HEPN domain-containing protein: designing a minibinder against it

The target is a HEPN domain-containing protein, and the chain modelled here may be one domain of it.

Target sequence: MDYERLPSTWVIEEARAFLRAAQILEQGASNGDFHLYWPAVMNSALVSELLLKSFLVEADPRFPRSEYDPEGHLRLVAGLPGNRHGLMDLYNAIPIELANQLRETSERLAPGFQLEKWITASSKLFVGTRYPYEANSVQAVDLDVLKLAPHLDQVLEEMTRQPVSARL

Starting binder sequence: MSEKVIVTLLVETKSGRPIIISFMAPKAIAEKAIKEIAEKAAKIETDNLDDVVEIFEEILEEVEEEYEEELEE

Folding the sequences together gives this model.
Amino acid sequence: MDYERLPSTWVIEEARAFLRAAQILEQGASNGDFHLYWPAVMNSALVSELLLKSFLVEADPRFPRSEYDPEGHLRLVAGLPGNRHGLMDLYNAIPIELANQLRETSERLAPGFQLEKWITASSKLFVGTRYPYEANSVQAVDLDVLKLAPHLDQVLEEMTRQPVSARL
Amino acid sequence: MSEKVIVTLLVETKSGRPIIISFMAPKAIAEKAIKEIAEKAAKIETDNLDDVVEIFEEILEEVEEEYEEELEE
Repeated sequence: MDYERLPSTWVIEEARAFLRAAQILEQGASNGDFHLYWPAVMNSALVSELLLKSFLVEADPRFPRSEYDPEGHLRLVAGLPGNRHGLMDLYNAIPIELANQLRETSERLAPGFQLEKWITASSKLFVGTRYPYEANSVQAVDLDVLKLAPHLDQVLEEMTRQPVSARL
Repeated sequence: MSEKVIVTLLVETKSGRPIIISFMAPKAIAEKAIKEIAEKAAKIETDNLDDVVEIFEEILEEVEEEYEEELEE
């Protein structure tokens, strides 16, 4: 196979391990250990990043399918800036047909879920100074950002269940 | 100078928006700040997180100044 069906189920499965971790941390935090909300939010942001990147991978020509590597490897598509991207940059890089399917599925599964709003908000997870151990330093986050990753996971599960979600 | 603590609070704005806040302060300052933050969070009408953070930073500064004045003879 010289190309991957998008969104990539390989990348999605990697993201789901972090989603499970974020949900465990959130559950612990909601039981009164509020410090756990910070790693929950960090893991949730990573999940969202990976789920958006699942639309942006291709077969890596340096590691083609062979007798010794029958599945090959994936890489990010060319033209993305740098190694770390804002979530909105990743979202805007999704090919238009796939982006339209993503938005349509998102609205169908959760009417009125403001997808672009929460992608933007997740890019601004921490407001104030970043280190609470500094004097007059306050770090804050809106816990509703935790809603994005589970929503994207449900959307991508629906999209990958449909035959021929997109053609390259 | 008292022992410093890290405080993490779950607060809700007037609109019901759940916000987690963390800061570090000497215990006496932290205790005063917790009370003021909890009281003022319930009166916050803005949903702009930057504005909310500014309010809480102001509270912490005021409590810290009051504490320092109490230490002066």

Everything said below about structure or binding comes from computed models; none of it has been measured.

The first round makes three mutations: T8S in the binder's first strand, I21V in its second strand and D50N in its second helix. Under T8S, I21V and D50N, predicted affinity for the target holds steady, so the template stays as it is. Thr8 packs on the target's Phe34 and His35 and hydrogen-bonds to His35, and Ser8 does all of this too. Position 21 only grazes Val138, Gln139 and Ala140, with either side chain. Asp50 packs on the target's Val127, a contact Asn50 does not keep, while the binder's Phe56 picks up packing on Val138. The likely reading is that the first two swaps are too conservative to matter much, and that the contact lost at position 50 is a minor one.

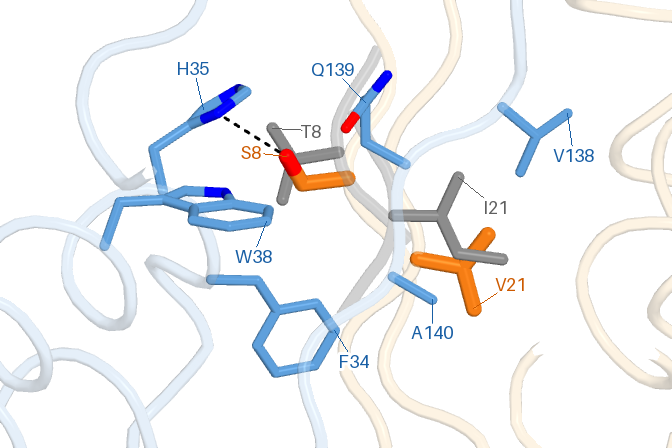
Close-up of T8S and I21V, with the old side chains in gray, the new ones in orange and the target's Phe34, His35, Trp38, Val138, Gln139 and Ala140 in blue. Each close-up shows one of several predicted models, with close polar atoms joined by dashes; some don't hold up in repeat predictions, and the text doesn't count them.

The next round again carries T8S, now with R17Q in strand 2 and E61K in helix 2. What the trio produces, where the target is concerned, is tighter predicted binding, and all three mutations enter the template. Ser8 keeps its contacts with Phe34 and His35 and adds a hydrogen bond to the target's Trp38. Arg17 forms a salt bridge with the target's Asp142; Gln17 replaces it with a hydrogen bond and packing on the same residue. Position 61 grazes Asn136 before and after. Elsewhere, the binder's Glu57 gains a hydrogen bond to the backbone of Val138, while Ile6 loses its packing on His35. The gain can't be assigned to one mutation, but a full charge at position 17 does not seem to be essential, since a neutral polar side chain also holds Asp142.

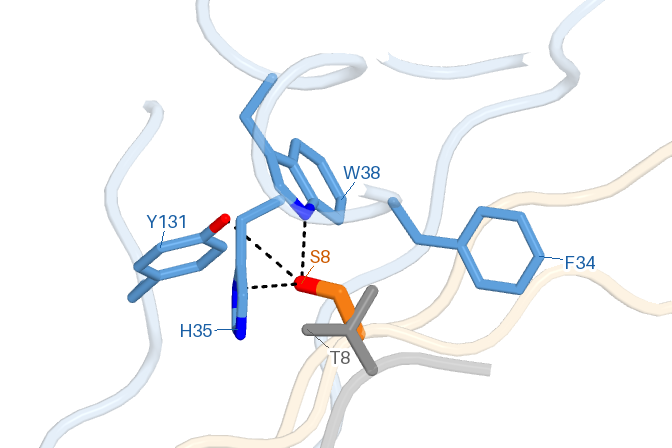
Close-up of T8S, with the target's Phe34, His35, Trp38 and Tyr131.

Two strand 1 positions change next, with S8F and L10I. S8F with L10I on the target: probable impairment, and the template is kept. Before the change, Ser8 packs on Phe34 and His35 and hydrogen-bonds to His35 and Trp38, while Leu10 packs on Phe34. Afterwards the model does not settle on a trustworthy arrangement of the two proteins, so there are no new contacts to compare. One plausible cause is Phe8, which is much larger than serine and has no hydroxyl to hydrogen-bond with, though L10I may share the blame.

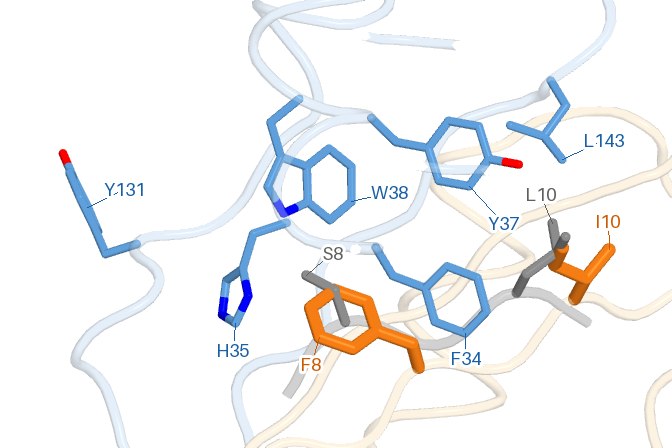
Close-up of S8F and L10I, with the target's Phe34, His35, Tyr37, Trp38, Tyr131 and Leu143.

The following round pairs S22V in strand 2 with E64R in helix 2. Under S22V and E64R, predicted affinity for the target holds steady, and the template does not change. Ser22 packs on the target's Trp38, and its backbone hydrogen-bonds with that of Gln139. Val22 keeps both contacts and adds packing on Pro132 and Gln139. Glu64 only grazes Asn136, whereas Arg64 hydrogen-bonds to it. The contacts look somewhat richer, yet they bring no predicted benefit, and nothing in them explains why.

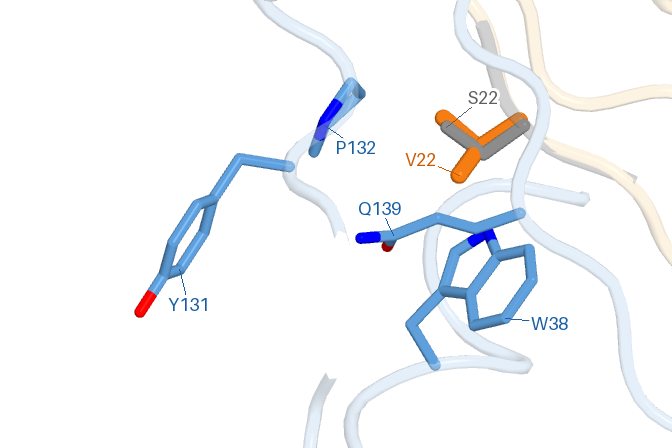
Close-up of S22V, with the target's Trp38, Tyr131, Pro132 and Gln139.

I6L in strand 1 and I21V in strand 2 come next. What they produce, where the target is concerned, is tighter predicted binding, and both join the template. Ile6 merely brushes the target's His35, while Leu6 packs on it properly. Val21 has the same light contacts as Ile21, with Trp38, Val138, Gln139 and Ala140. The better contact at position 6 is the visible difference, perhaps because leucine's differently branched side chain fits more closely against His35, but the two mutations are not tested apart.

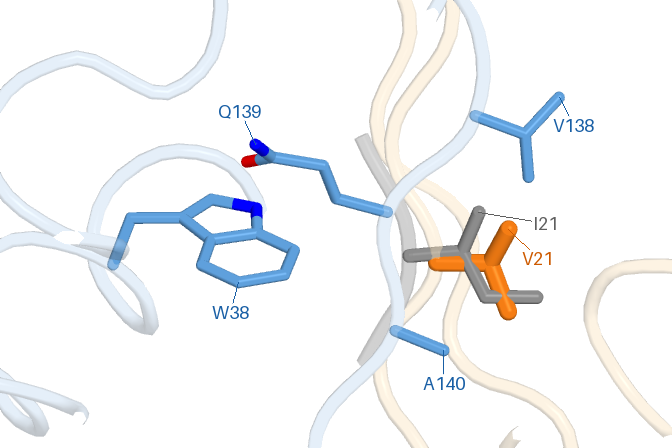
Close-up of I21V, with the target's Trp38, Val138, Gln139 and Ala140.

This round combines P18K in strand 2 with L49M at the start of helix 2. P18K and L49M on the target: probable improvement, and both are carried forward. Residue 18 keeps its backbone hydrogen bond with the target's Leu143 and its packing there, though Lys18 gives up proline's packing on Asp144. Leu49 packs on Ala140 and Val141, and Met49 adds Asp142. Methionine's long, flexible side chain may account for that extra reach, but how much each mutation contributes stays open.

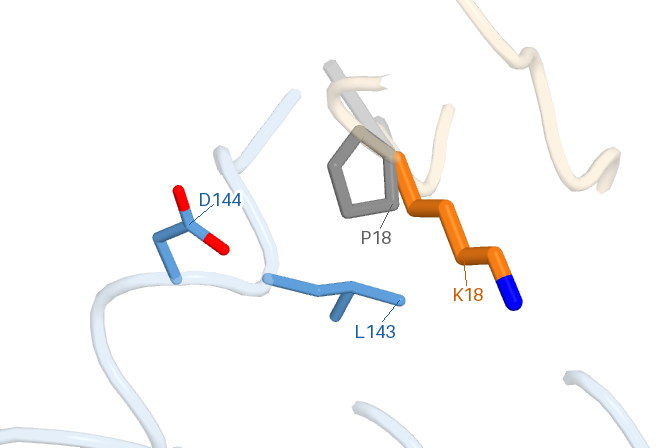
Close-up of P18K, with the target's Leu143 and Asp144.

Four mutations follow together: I19M, I20L and S22R in strand 2, and M49I in helix 2. Under this set, predicted affinity for the target goes down, and the template stands. Ile20 packs on Phe34, Tyr37, Trp38, Val141 and Leu143; Leu20 loses Phe34 and Leu143 but keeps its backbone hydrogen bond with Val141. Arg22 still packs on Trp38 and gains a side-chain hydrogen bond to Gln139, but Ser22's hydrogen bond to Trp38 is gone. Ile49 holds only Ala140 where Met49 also reaches Val141 and Asp142. Position 19 makes only light contacts either way. The loss probably reflects poorer nonpolar packing, without singling out one mutation.

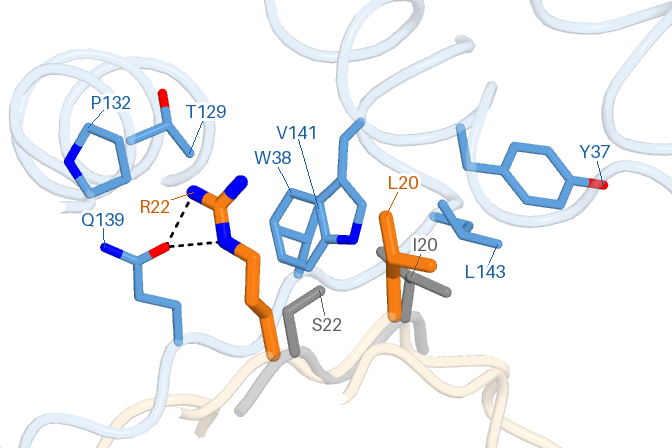
Close-up of I20L and S22R, with the target's Tyr37, Trp38, Thr129, Pro132, Gln139, Val141 and Leu143.

I20L returns, this time beside L10F in strand 1. What L10F and I20L produce, where the target is concerned, is weaker predicted binding, so neither is kept. Leu10 packs on the target's Phe34, and Phe10 adds Leu143. Leu20 keeps Tyr37, Trp38, Val141 and Leu143 but again loses Phe34. The larger ring at position 10 may crowd its neighbors, though the contacts do not show this directly.

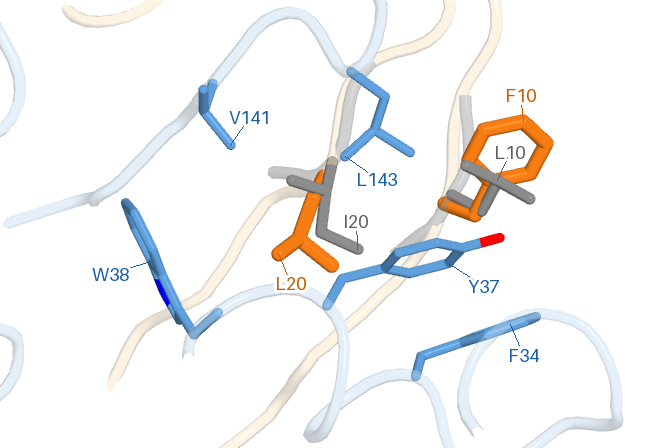
Close-up of I20L and L10F, with the target's Phe34, Tyr37, Trp38, Val141 and Leu143.

Another four-part round has L6V and L10I in strand 1, I19L in strand 2 and M49W in helix 2. L6V, L10I, I19L and M49W on the target: probable impairment, and the template is unchanged. Val6 still packs on His35, Ile10 adds Tyr37 to Phe34, and Leu19 now packs on Val141 and Asp142. Trp49, however, holds only Asp142, having lost Met49's packing on Ala140 and Val141. The binder's Lys18 and Val53 also lose contacts, with Leu143 and Val138 respectively. A bulky, rigid tryptophan is a reasonable suspect, but it is not tested alone.

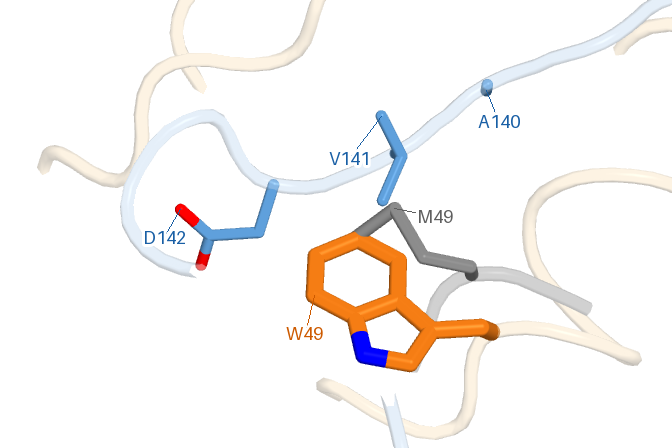
Close-up of M49W, with the target's Ala140, Val141 and Asp142.

The next set is L6Y in strand 1, K18I and I20S in strand 2, and L60F in helix 2. Under these four, predicted affinity for the target goes down sharply, and the template stays. Tyr6 packs on Pro132 as well as His35, and Phe60 packs on Asn136 and Val138, where Leu60 only grazes Val138. Ile18 keeps the backbone hydrogen bond with Leu143 but not the packing. Ser20 retains Tyr37 and Leu143 and loses Phe34, Trp38 and Val141. Ser22 also lets go of Trp38. Putting a small, polar serine in place of a nonpolar side chain that touches five target residues is the likeliest source of much of the damage.

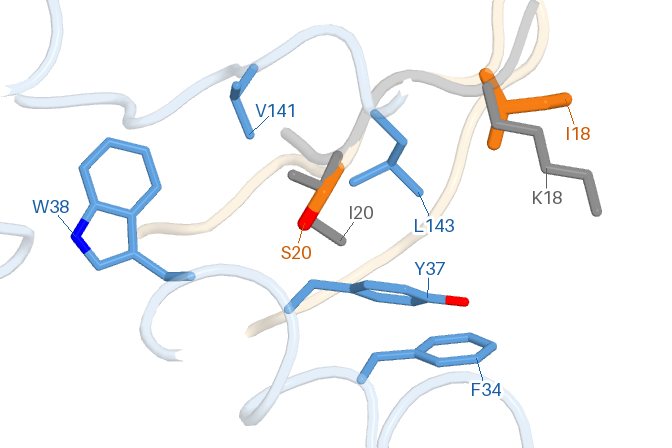
Close-up of I20S and K18I, with the target's Phe34, Tyr37, Trp38, Val141 and Leu143.

I19L is tried again, now with D47I in the loop before helix 2. What the pair produces, where the target is concerned, is essentially unaltered predicted binding, and the template remains. Leu19 packs on the target's Asp142, where Ile19 only skims Ala140 and Val141. Asp47 lightly touches Lys117, and Ile47 touches nothing steadily. Glu57 gains contacts with Ser137 and Val138, while Lys18, Met49 and Val53 each lose one. These gains and losses may simply offset each other.

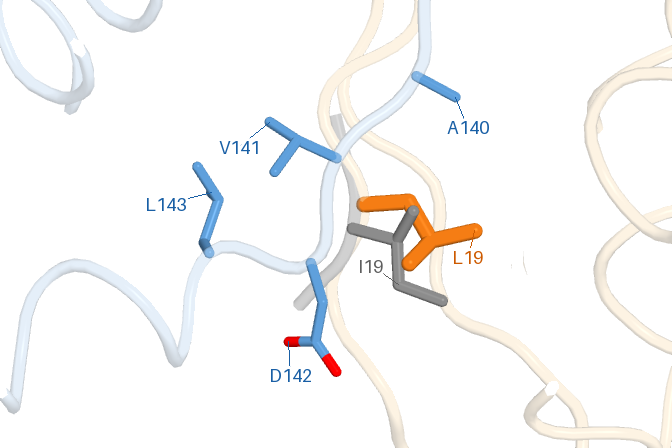
Close-up of I19L, with the target's Ala140, Val141, Asp142 and Leu143.

L6V comes back alongside F23R in strand 2 and M49Q in helix 2. L6V, F23R and M49Q on the target: probable impairment, and a large one, so the template holds. Val6 still packs on His35. Phe23 lies lightly against Ser137 and Val138, whereas Arg23 turns to Gln139, packing on it and hydrogen-bonding to it. Gln49 hydrogen-bonds to the backbone of Ala140 and Asp142 but loses methionine's packing on Ala140, Val141 and Asp142. The binder's Val53, Phe56 and Glu57 all lose their packing on Val138. Polar side chains probably suit these two largely nonpolar spots poorly, even when they find hydrogen bonds.

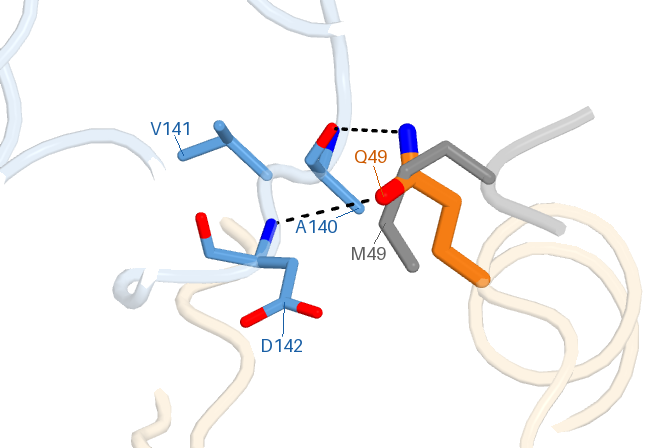
Close-up of M49Q, with the target's Ala140, Val141 and Asp142.

The set that follows is L10V in strand 1, I19L and M24N in strand 2, and V53I in helix 2. Under these four, predicted affinity for the target goes up, and all of them enter the template. Val10 packs on Phe34, Tyr37 and Leu143, where Leu10 holds only Phe34. Leu19 packs on Asp142. Met24 only grazes Pro132; Asn24 packs on it and hydrogen-bonds to its backbone. Ile53 trades Val138 for Arg130, and Glu57 gains a salt bridge with that same arginine. The new polar and charged contacts probably help, but the round does not separate them from the changes in packing.

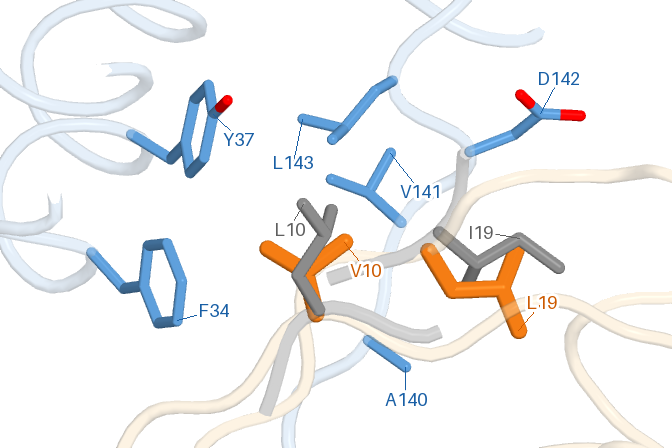
Close-up of L10V and I19L, with the target's Phe34, Tyr37, Ala140, Val141, Asp142 and Leu143.

Next come Q17K, S22R and F23I in strand 2, with K61R in helix 2. What they produce, where the target is concerned, is far weaker predicted binding, and none is kept. The binder also shifts on the target, so contacts can't be compared strictly one for one. Lys17 loses glutamine's hydrogen bond to Asp142 and only grazes Asp144. Arg22 packs on Trp38 and Pro132 and hydrogen-bonds to the backbone of Val138, but loses serine's hydrogen bond to Trp38. Ile23 no longer reaches Val138, and Arg61 makes no steady contact. Losing the aromatic ring at position 23 may contribute, among several possible causes.

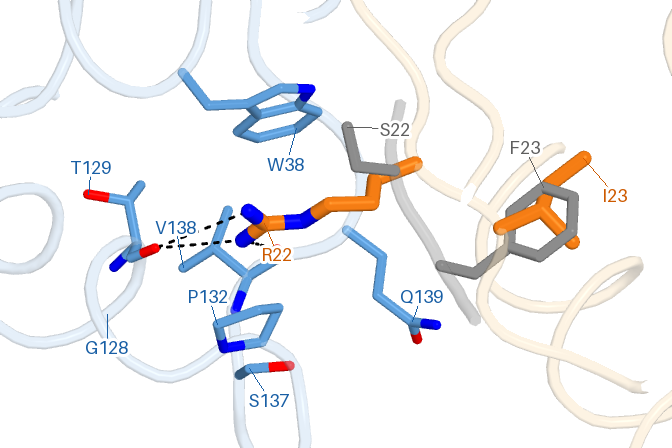
Close-up of S22R and F23I, with the target's Trp38, Gly128, Thr129, Pro132, Ser137, Val138 and Gln139.

K43E in helix 1 and E72A near the binder's C-terminus form the next pair. K43E and E72A on the target: probable wash, and the template stays put. Neither position makes steady contact with the target before or after, which fits the lack of effect.

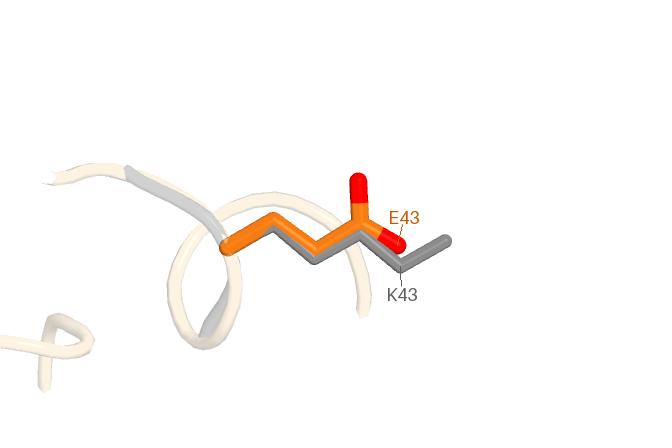
Close-up of K43E, where no target residue is close enough to be drawn.

The round after that joins K18Q in strand 2 with F56P in helix 2. Under K18Q and F56P, predicted affinity for the target goes down by a wide margin, and the template is retained. Gln18 keeps the backbone hydrogen bond with Leu143. Phe56 packs on the target's Val138, and Pro56 touches nothing steadily; Glu57 loses its salt bridge with Arg130, and Met49 its packing on Ala140. Proline tends to disrupt helices, so F56P is the stronger suspect.

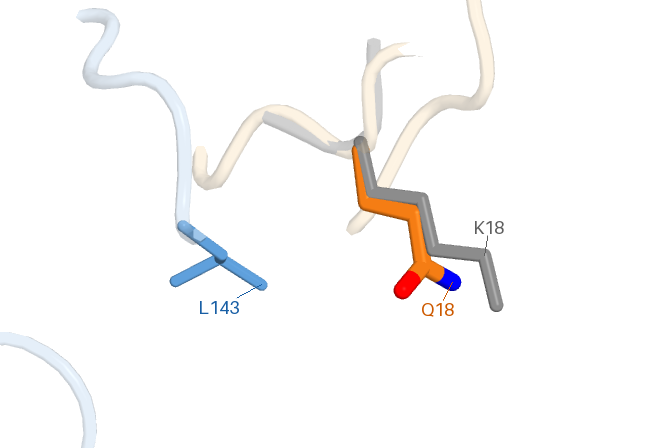
Close-up of K18Q, with the target's Leu143.

L9I in strand 1, A42K in helix 1 and D47E in the loop before helix 2 are tried together. What they produce, where the target is concerned, is weaker predicted binding, and the template is not replaced. Position 9 only skims Phe34 either way, and position 42 has no steady contact. Asp47 forms a salt bridge with the target's Lys117 that Glu47 does not make, despite carrying the same charge. Glutamate's extra length may misplace that charge, though contacts at Leu6, Val10 and Asn24 are lost as well.

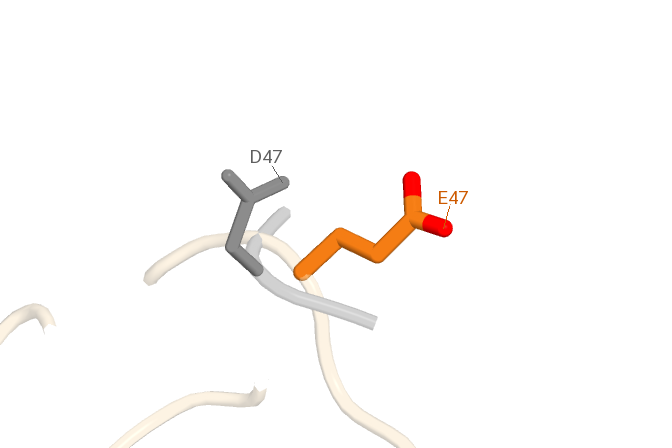
Close-up of D47E, with the old binder laid onto the new pose and no target residue close enough to be drawn.

The best design overall is the template set by L10V, I19L, M24N and V53I, which also carries I6L, T8S, R17Q, P18K, I21V, L49M and E61K. Its predicted binding is far stronger than the starting design's, and its modelled interface is a confident one.

Final binder sequence: MSEKVLVSLVVETKSGQKLIVSFNAPKAIAEKAIKEIAEKAAKIETDNMDDVIEIFEEILKEVEEEYEEELEE

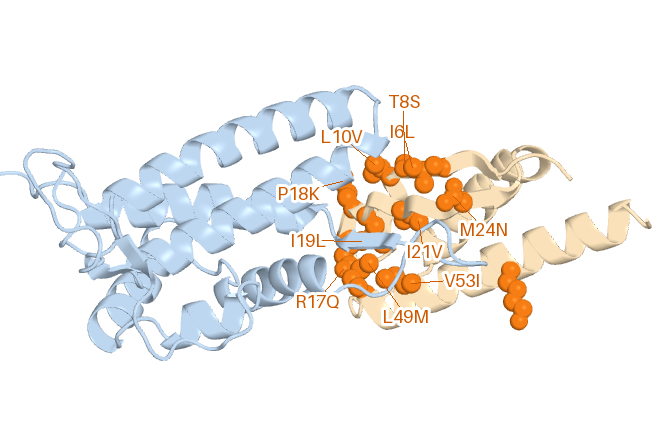
The whole final complex, with the target in pale blue, the binder in pale orange and the side chains that differ from the start as orange spheres.

What this target wants, as far as the predictions go, is a nonpolar center with selective polar contacts around it. Position 20 sits at that center, against Phe34, Tyr37, Trp38, Val141 and Leu143. The predictions favor isoleucine there; leucine and serine appear only in weaker combinations. Beside it, valine at 10 and leucine at 6 do well, and position 8 favors a small side chain with a hydroxyl, near His35. Serine suits 22; valine is tolerated in the one pairing tried, while arginine appears only in weaker sets. In helix 2, methionine at 49 fits Ala140 and Val141 better than isoleucine, tryptophan or glutamine seem to, and an aromatic residue is worth keeping at 23 and 56, against Val138. Around the edge, the favored polar partners are glutamine at 17 for Asp142, asparagine at 24 for the backbone of Pro132, and glutamate at 57 for Arg130. Aspartate at 47 can pair with Lys117, though losing its lighter contact in an earlier template cost nothing visible. The things to avoid are polar replacements in the nonpolar center, oversized side chains at 8 and probably 49, and proline within helix 2. Most of these mutations were tried in company, so the advice on single positions is a set of leads to test one at a time.